Designing a nanobody against a Kribbella Aha1-like protein

The target is the Activator of Hsp90 ATPase homologue 1/2-like C-terminal domain-containing protein from Kribbella.

Target sequence: MQKMTVVVPLRPERATTVFTQALQLEGAVGTRLYDAAGAWRGTVSDWDPARSLSFTWHPDRDPQRADHVTVAFEPVADGTYLHLTTTGDGTYWQELLAELSSRG

Starting nanobody, numbered sequentially rather than by an antibody scheme: EVQLQASGGGLVQPGGSLRLSCAASGITSSINSMSWYRQAPGKQREVVATILDDGDTRYQDSVEGRFTISRDMAKNTVYLQMNSLKPEDTAVYFCNAFSVEGGPKSYWGQGTQVTVSS

The predicted pose of the binder on its target:
Amino acid sequence: MQKMTVVVPLRPERATTVFTQALQLEGAVGTRLYDAAGAWRGTVSDWDPARSLSFTWHPDRDPQRADHVTVAFEPVADGTYLHLTTTGDGTYWQELLAELSSRG
Amino acid sequence: EVQLQASGGGLVQPGGSLRLSCAASGITSSINSMSWYRQAPGKQREVVATILDDGDTRYQDSVEGRFTISRDMAKNTVYLQMNSLKPEDTAVYFCNAFSVEGGPKSYWGQGTQVTVSS
Repeated sequence: MQKMTVVVPLRPERATTVFTQALQLEGAVGTRLYDAAGAWRGTVSDWDPARSLSFTWHPDRDPQRADHVTVAFEPVADGTYLHLTTTGDGTYWQELLAELSSRG
Repeated sequence: EVQLQASGGGLVQPGGSLRLSCAASGITSSINSMSWYRQAPGKQREVVATILDDGDTRYQDSVEGRFTISRDMAKNTVYLQMNSLKPEDTAVYFCNAFSVEGGPKSYWGQGTQVTVSS
């Protein structure tokens, strides 16, 4: 289990939207995540709008061997902390969150 | 059961200082952040300062430079040092602990009144 946290200068609702748009995700339990080529890479497993999102993550892998990812959105002064945990390797997530944090 | 005990509020003149304390007990999961919130009469509760488990801090613009959040890891206690207090800082102050382990959850302490009056 790896964990990481970044701050984005957005309210929780907007931070959720930015995060889900980066994954091309529409937030309902059971909704599938696809890459740009249309390949299935995960499925939303839990969704509490503006508070948390959990999903399976299996790009180019057997869906039964997926990573499990959770993002919690904590309101803070002038922003939102994104607290991400993953059962898999965190490198992709660290890079994604750093990119979202740098967009100001 | 997680319990937060906040203390240190009081009545102070403008320009004065107060130090709030919040001790946490009963925590069985990792705490990702601890925060101070405040609520003035007729207003919504707002976050004033937050400290992460790695020591990083963030402040509301109106208090930055005047307030300092800190924690004592050995005592599982968070503090808010409030300097240069202004009447607009008058509010009930609450401490909060946030944990994502086992699902995201906030734990709240009872409020402590801070009154800044000229």

All structures and effects on binding described here are computed predictions, not laboratory measurements.

What happens when the nanobody's CDR2 takes the mutation L52F? Predicted binding is weaker. Leu52 rests against the target's Thr5 and Tyr81, whereas with phenylalanine the model finds no reliable way to dock the nanobody. Both side chains are hydrophobic, so the difficulty may be fitting a larger, rigid ring against these strand residues. The starting design stays.

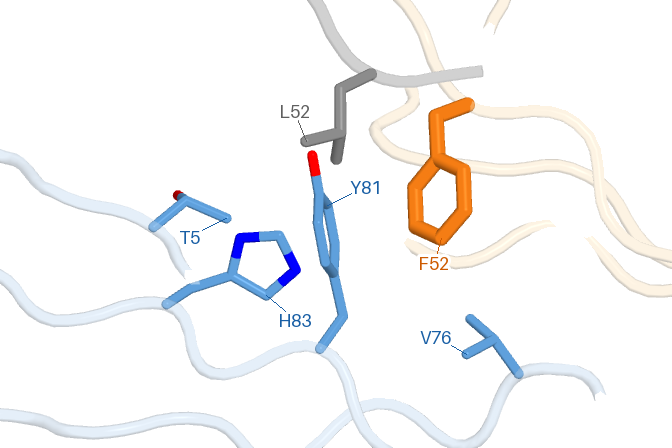
L52F near the target's Thr5, Val76, Tyr81 and His83, with the old side chain gray, the new one orange and target residues blue. Here and below, any dashes link polar atoms that lie close in one sampled model; the text counts only contacts that most of the models share.

How does R58N, also in CDR2, compare with the starting design? It is superior by the score. Arg58 lies against the target's Val7 and Val76. Asn58 gives up Val7 but keeps Val76, and it forms hydrogen bonds to the backbone of Ala77 and Asp78 and to the Asp78 side chain. A short amide, able to donate and accept hydrogen bonds, seems well matched to this target loop. R58N is carried forward.

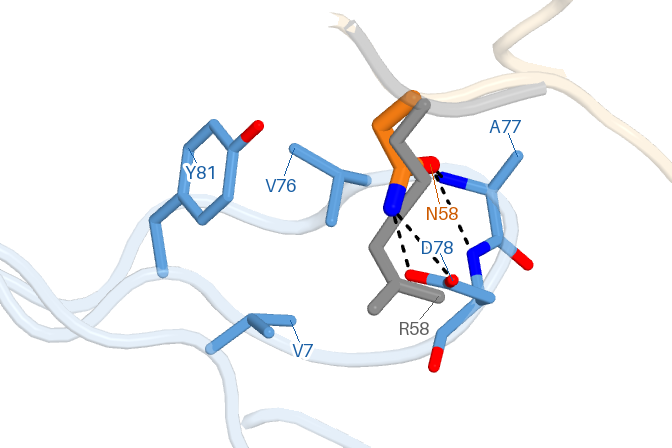
R58N with the target's Val7, Val76, Ala77, Asp78 and Tyr81.

What does F98T in CDR3 do to this new design? Predicted binding becomes much weaker. The nanobody's Phe98 covers the target's Ala72, Glu74 and His83, and with threonine no dependable complex emerges. A small, partly polar side chain probably leaves much of that strand surface uncovered. Phe98 stays.

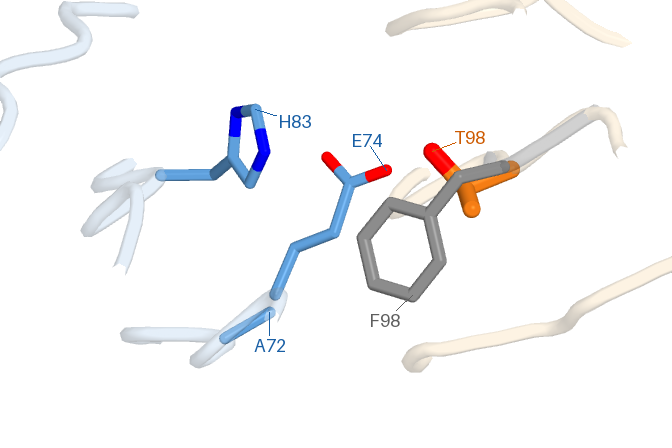
F98T, overlaid on the earlier pose, with the target's Ala72, Glu74 and His83.

And F98M at the same position? This design is far inferior by the score, and its placement on the target is uncertain. Methionine is hydrophobic and nearly as large as phenylalanine, but it is a flexible chain. That suggests the patch around the target's His83 needs a flat ring as well as nonpolar bulk.

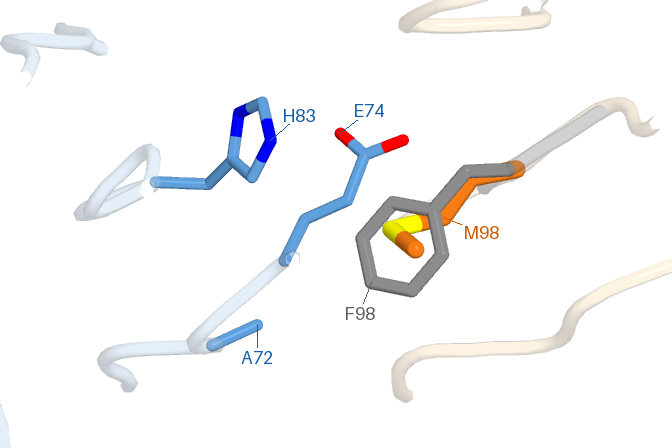
F98M, overlaid on the earlier pose, with the target's Ala72, Glu74 and His83.

How does the nanobody respond to T50V in CDR2? Its predicted binding is far weaker. Thr50 touches the target's Val76, but the valine design has no well-defined docking. The two side chains are almost the same shape, with a methyl replacing a hydroxyl, so the hydroxyl may matter even beside a nonpolar target residue. The mutation is dropped.

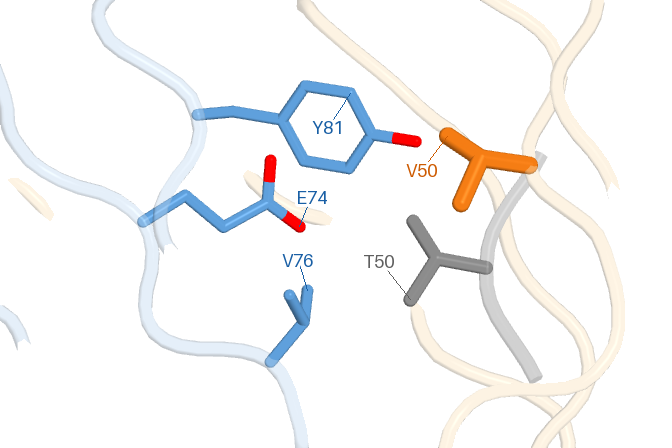
T50V with the target's Glu74, Val76 and Tyr81.

What comes of pairing L52F with Y59G in CDR2? The pair is far inferior by the score to the best design so far. Leu52 sits on the target's Thr5 and Tyr81, while Tyr59 only grazes Ala77; with both replaced, the model cannot settle on a complex. The earlier L52F result makes that mutation a suspect, but the glycine's share is unknown.

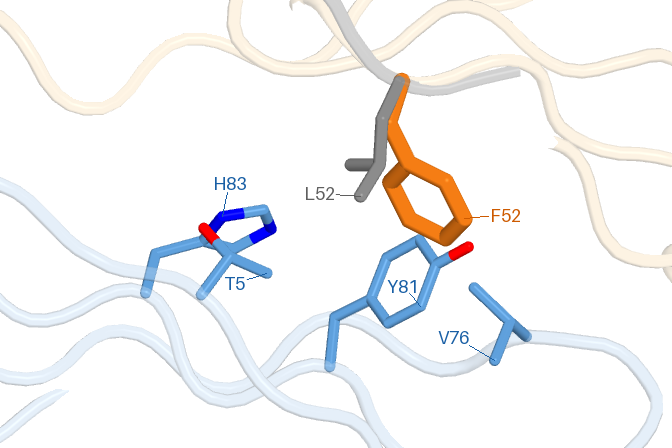
L52F, overlaid on the earlier pose, with the target's Thr5, Val76, Tyr81 and His83.

Where does F98L in CDR3 leave the design? Predicted binding is again much weaker, and no trustworthy docking remains. Leucine is nonpolar, but its branched tip probably cannot spread across the target's Ala72, Glu74 and His83 as a ring does. The design carrying only R58N remains the best so far.

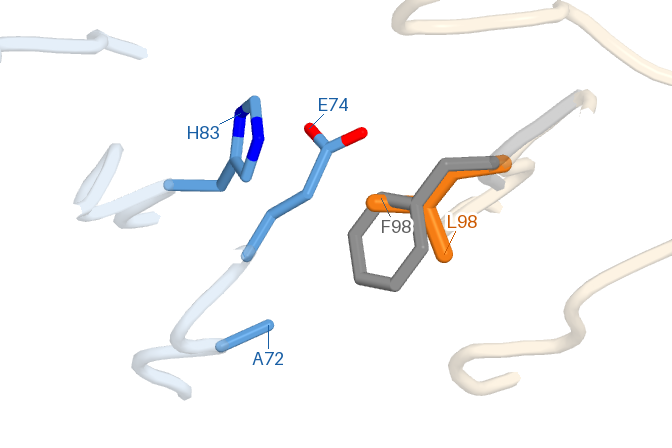
F98L, overlaid on the earlier pose, with the target's Ala72, Glu74 and His83.

What if CDR2 receives L52I and N58R together? The result is far inferior by the score, with no reliable arrangement of the two proteins. Restoring arginine removes the amide that bonds to the target's Ala77 and Asp78, while isoleucine moves a branch closer to the backbone beside the target's Thr5 and Tyr81. The starting design docks with Arg58, so isoleucine may contribute, though it is not tested alone. Neither is kept.

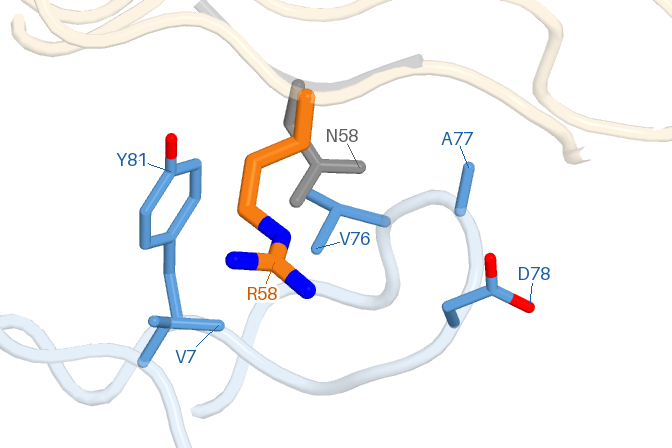
N58R with the target's Val7, Val76, Ala77, Asp78 and Tyr81.

How do L52W and N58D fare at those same positions? Predicted binding is much weaker, and the docking is unresolved. Tryptophan is far bulkier than the leucine that fits against the target's Thr5 and Tyr81. Aspartate loses asparagine's hydrogen-bond donor and would bring negative charge toward the target's Asp78. Either could be responsible, and both are discarded.

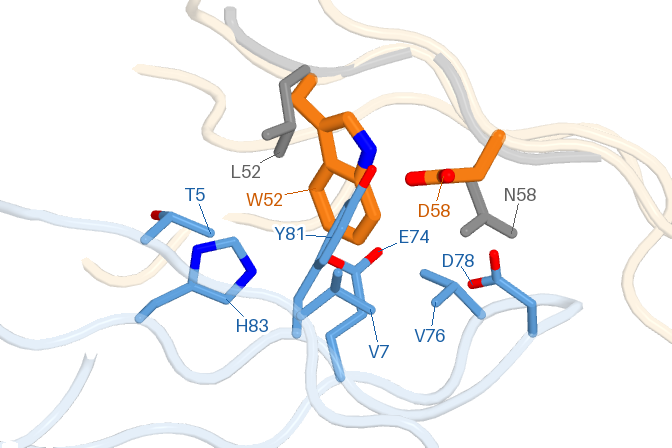
N58D and L52W, overlaid on the earlier pose, with the target's Thr5, Val7, Glu74, Val76, Asp78, Tyr81 and His83.

What is the effect of S33L in CDR1? The design is far inferior by the score. Ser33 makes a hydrogen bond to the target's Glu74, and the leucine version cannot be placed with confidence. Leucine has no way to make that bond and probably crowds the carboxylate with nonpolar bulk. Ser33 stays.

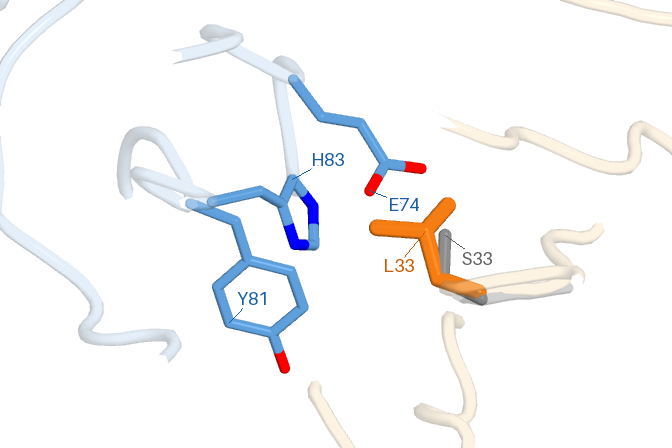
S33L, overlaid on the earlier pose, with the target's Glu74, Tyr81 and His83.

What does T50S in CDR2 bring? Predicted binding is stronger. Where Thr50 touches the target's Val76, Ser50 lies against Tyr81 instead. Serine keeps the hydroxyl and sheds the methyl, which may let the nanobody settle more comfortably against the tyrosine. Together with T50V, this points to a preference for a small polar side chain. T50S joins R58N.

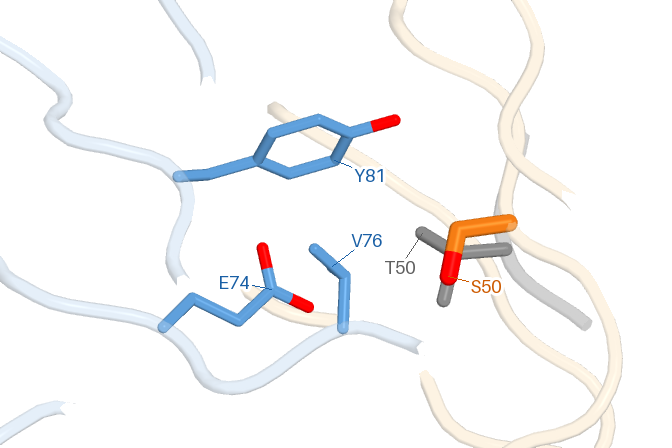
T50S with the target's Glu74, Val76 and Tyr81.

How does the combination of D54G and Y59V in CDR2 perform? It is superior by the score. Nanobody position 54 has no consistent target contact before or after, and Val59, like Tyr59, only brushes the target's Ala77. Elsewhere, the nanobody's framework residue Gln60 comes to rest on Ala77, while its Asp53 loses a salt bridge to the target's Lys3. The gain may reflect a shift in the loop, but neither mutation can be credited separately. Both are carried forward.

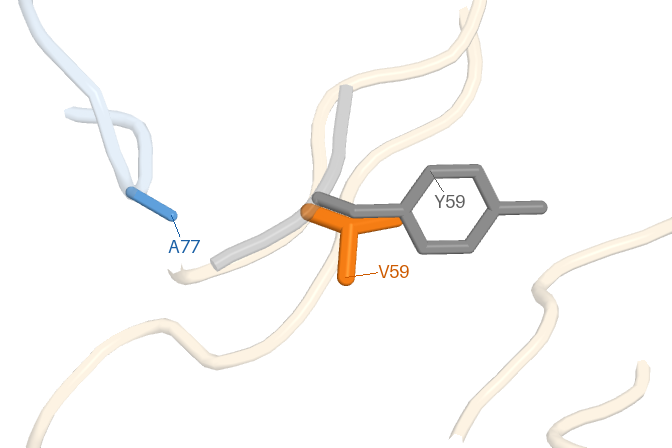
Y59V with the target's Ala77.

What does F98L do in this updated background? Predicted binding is far weaker here too, with no convincing complex. Phe98 still spans the target's Ala72, Glu74 and His83, and the changes in CDR2 apparently cannot make up for losing its ring.

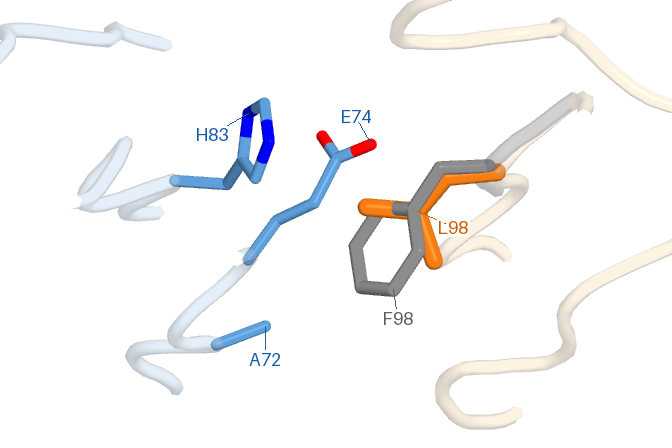
F98L, overlaid on the preceding best pose, with the target's Ala72, Glu74 and His83.

What follows from D56N in CDR2? Predicted binding is essentially unchanged. Aspartate and asparagine both make only glancing contact with the target's Tyr81, so the charge at this peripheral position seems to matter little. The best design so far keeps Asp56.

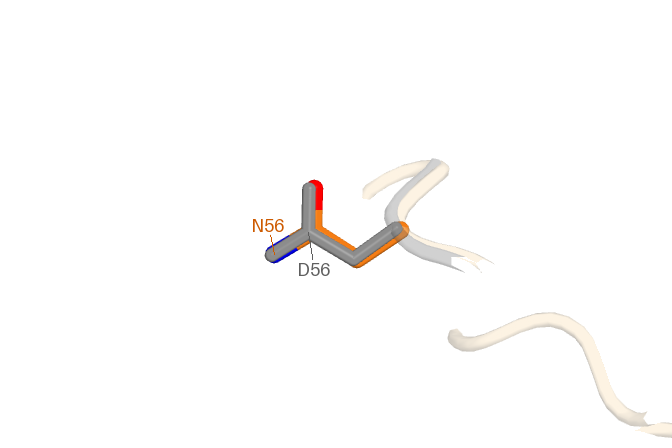
D56N, with no target residue close enough to be drawn.

How does S33D in CDR1 turn out? It is far inferior by the score, and the model no longer docks it reliably. By now Ser33 both hydrogen-bonds to the target's Glu74 and touches Tyr81. Aspartate would set one negative charge against another. As leucine is also disfavored, this spot seems to call for a small, neutral hydrogen-bond donor.

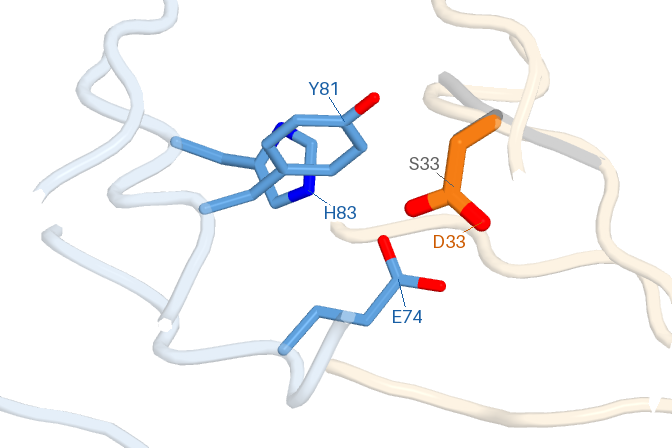
S33D, overlaid on the earlier pose, with the target's Glu74, Tyr81 and His83.

What about N32Y, one position earlier in CDR1? Predicted binding is much weaker. Asn32 hardly reaches the target's His83, yet tyrosine leaves the complex ill-defined. Losing so light a contact does not explain the result; the large ring may crowd the interface or disturb the loop's shape. Asn32 stays.

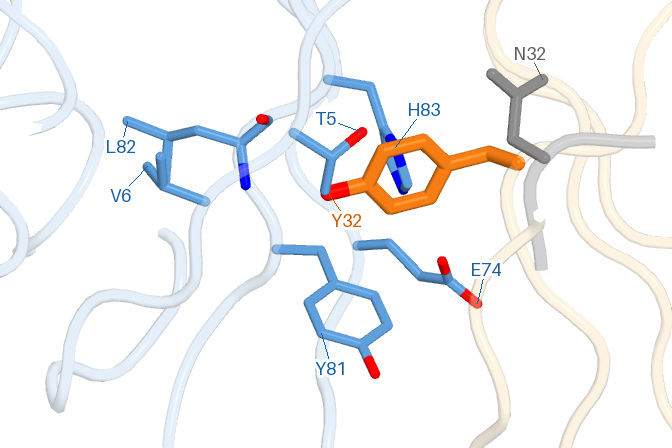
N32Y, overlaid on the earlier pose, with the target's Thr5, Val6, Glu74, Tyr81, Leu82 and His83.

What happens with S30Y and N32G together in CDR1? This design is far inferior by the score, although it still docks. Ser30 hydrogen-bonds to the target's Lys3, whereas Tyr30 merely leans on it. Gly32 skims the target's His83, as Asn32 does. The lost hydrogen bond or a more flexible loop could be the cause, and the pair does not distinguish them. Neither mutation is kept.

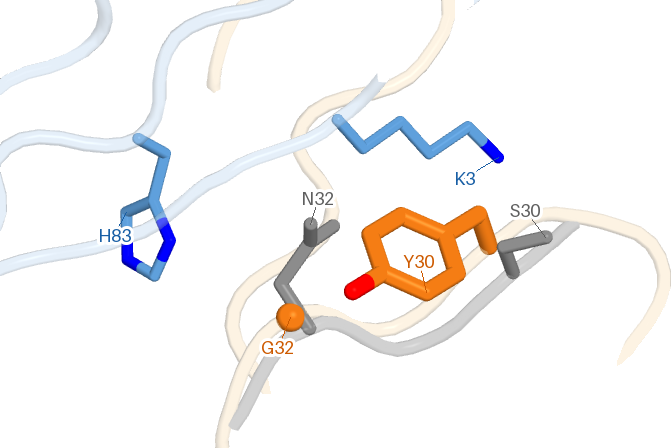
S30Y and N32G with the target's Lys3 and His83.

How does F98R in CDR3 compare with the best design so far? Its predicted binding is far weaker, with no dependable docking. Arginine could in principle pair with the target's Glu74, but a long, charged chain seems a poor substitute for the ring that also covers Ala72 and His83. Phe98 stays.

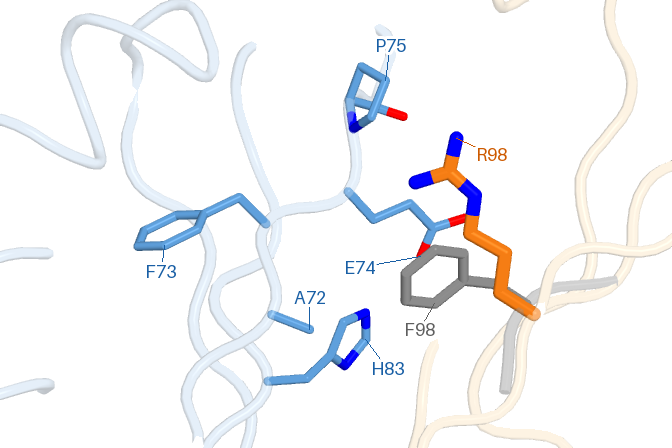
F98R, overlaid on the earlier pose, with the target's Ala72, Phe73, Glu74, Pro75 and His83.

What does N96G in CDR3 do? Predicted binding is stronger. Asn96 only just reaches the target's Glu74, Gly96 makes no lasting target contact, and the nanobody's Asn58 stops touching Val76. These contacts do not explain the gain, though removing the side chain might give Glu74 or CDR3 more room. N96G is kept.

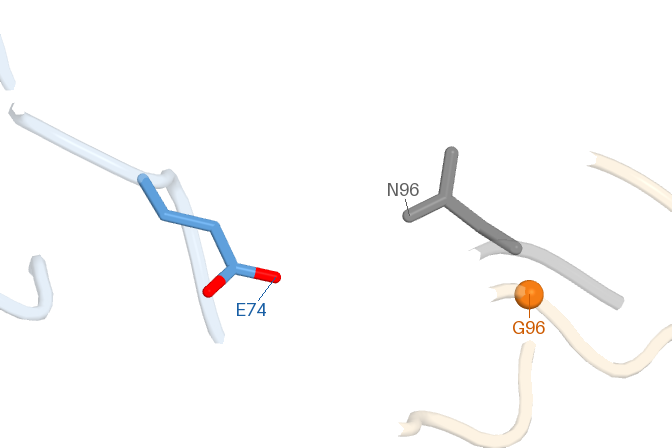
N96G with the target's Glu74.

The best design overall carries T50S, D54G, N96G, R58N and Y59V. It is far superior to the start by the score, and its interface is predicted with confidence.

Final nanobody: EVQLQASGGGLVQPGGSLRLSCAASGITSSINSMSWYRQAPGKQREVVASILDGGDTNVQDSVEGRFTISRDMAKNTVYLQMNSLKPEDTAVYFCGAFSVEGGPKSYWGQGTQVTVSS

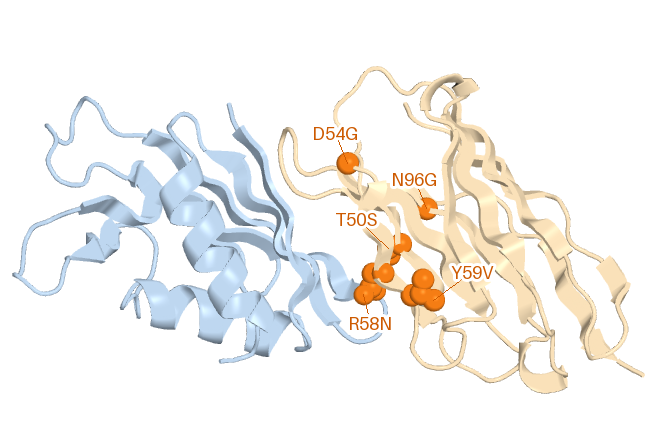
The whole final complex, with the target pale blue, the nanobody pale orange and side chains that differ from the start as orange spheres.

The predictions favor a binder that covers the target's strands with closely fitted side chains. On the nanobody, Phe98 supplies a flat ring over the target's Ala72, Glu74 and His83, flanked by Val100 on His83 and Pro104 on the target's Ser52 and Ala72. Leu52 provides a medium-sized hydrophobic group against the target's Thr5 and Tyr81, and framework Val47 meets Val76. Small hydroxyl side chains are favored at nanobody positions 33 and 50, where both serines touch Tyr81 and Ser33 bonds to Glu74.

At the edges, the predictions favor a neutral amide at nanobody position 58, which in the final complex bonds to the target's Ala77 backbone and touches Tyr81. The nanobody's Gln60 rests on Ala77, its Asp61 makes a backbone hydrogen bond with Asp78 despite their like charges, and its Asp53 again forms the salt bridge to Lys3. Glycine is preferred to asparagine at position 96. The changes to avoid in the nanobody, by these predictions, are nonaromatic replacements for Phe98, large rings at 32 or 52, valine at 50, and bulk or negative charge at 33.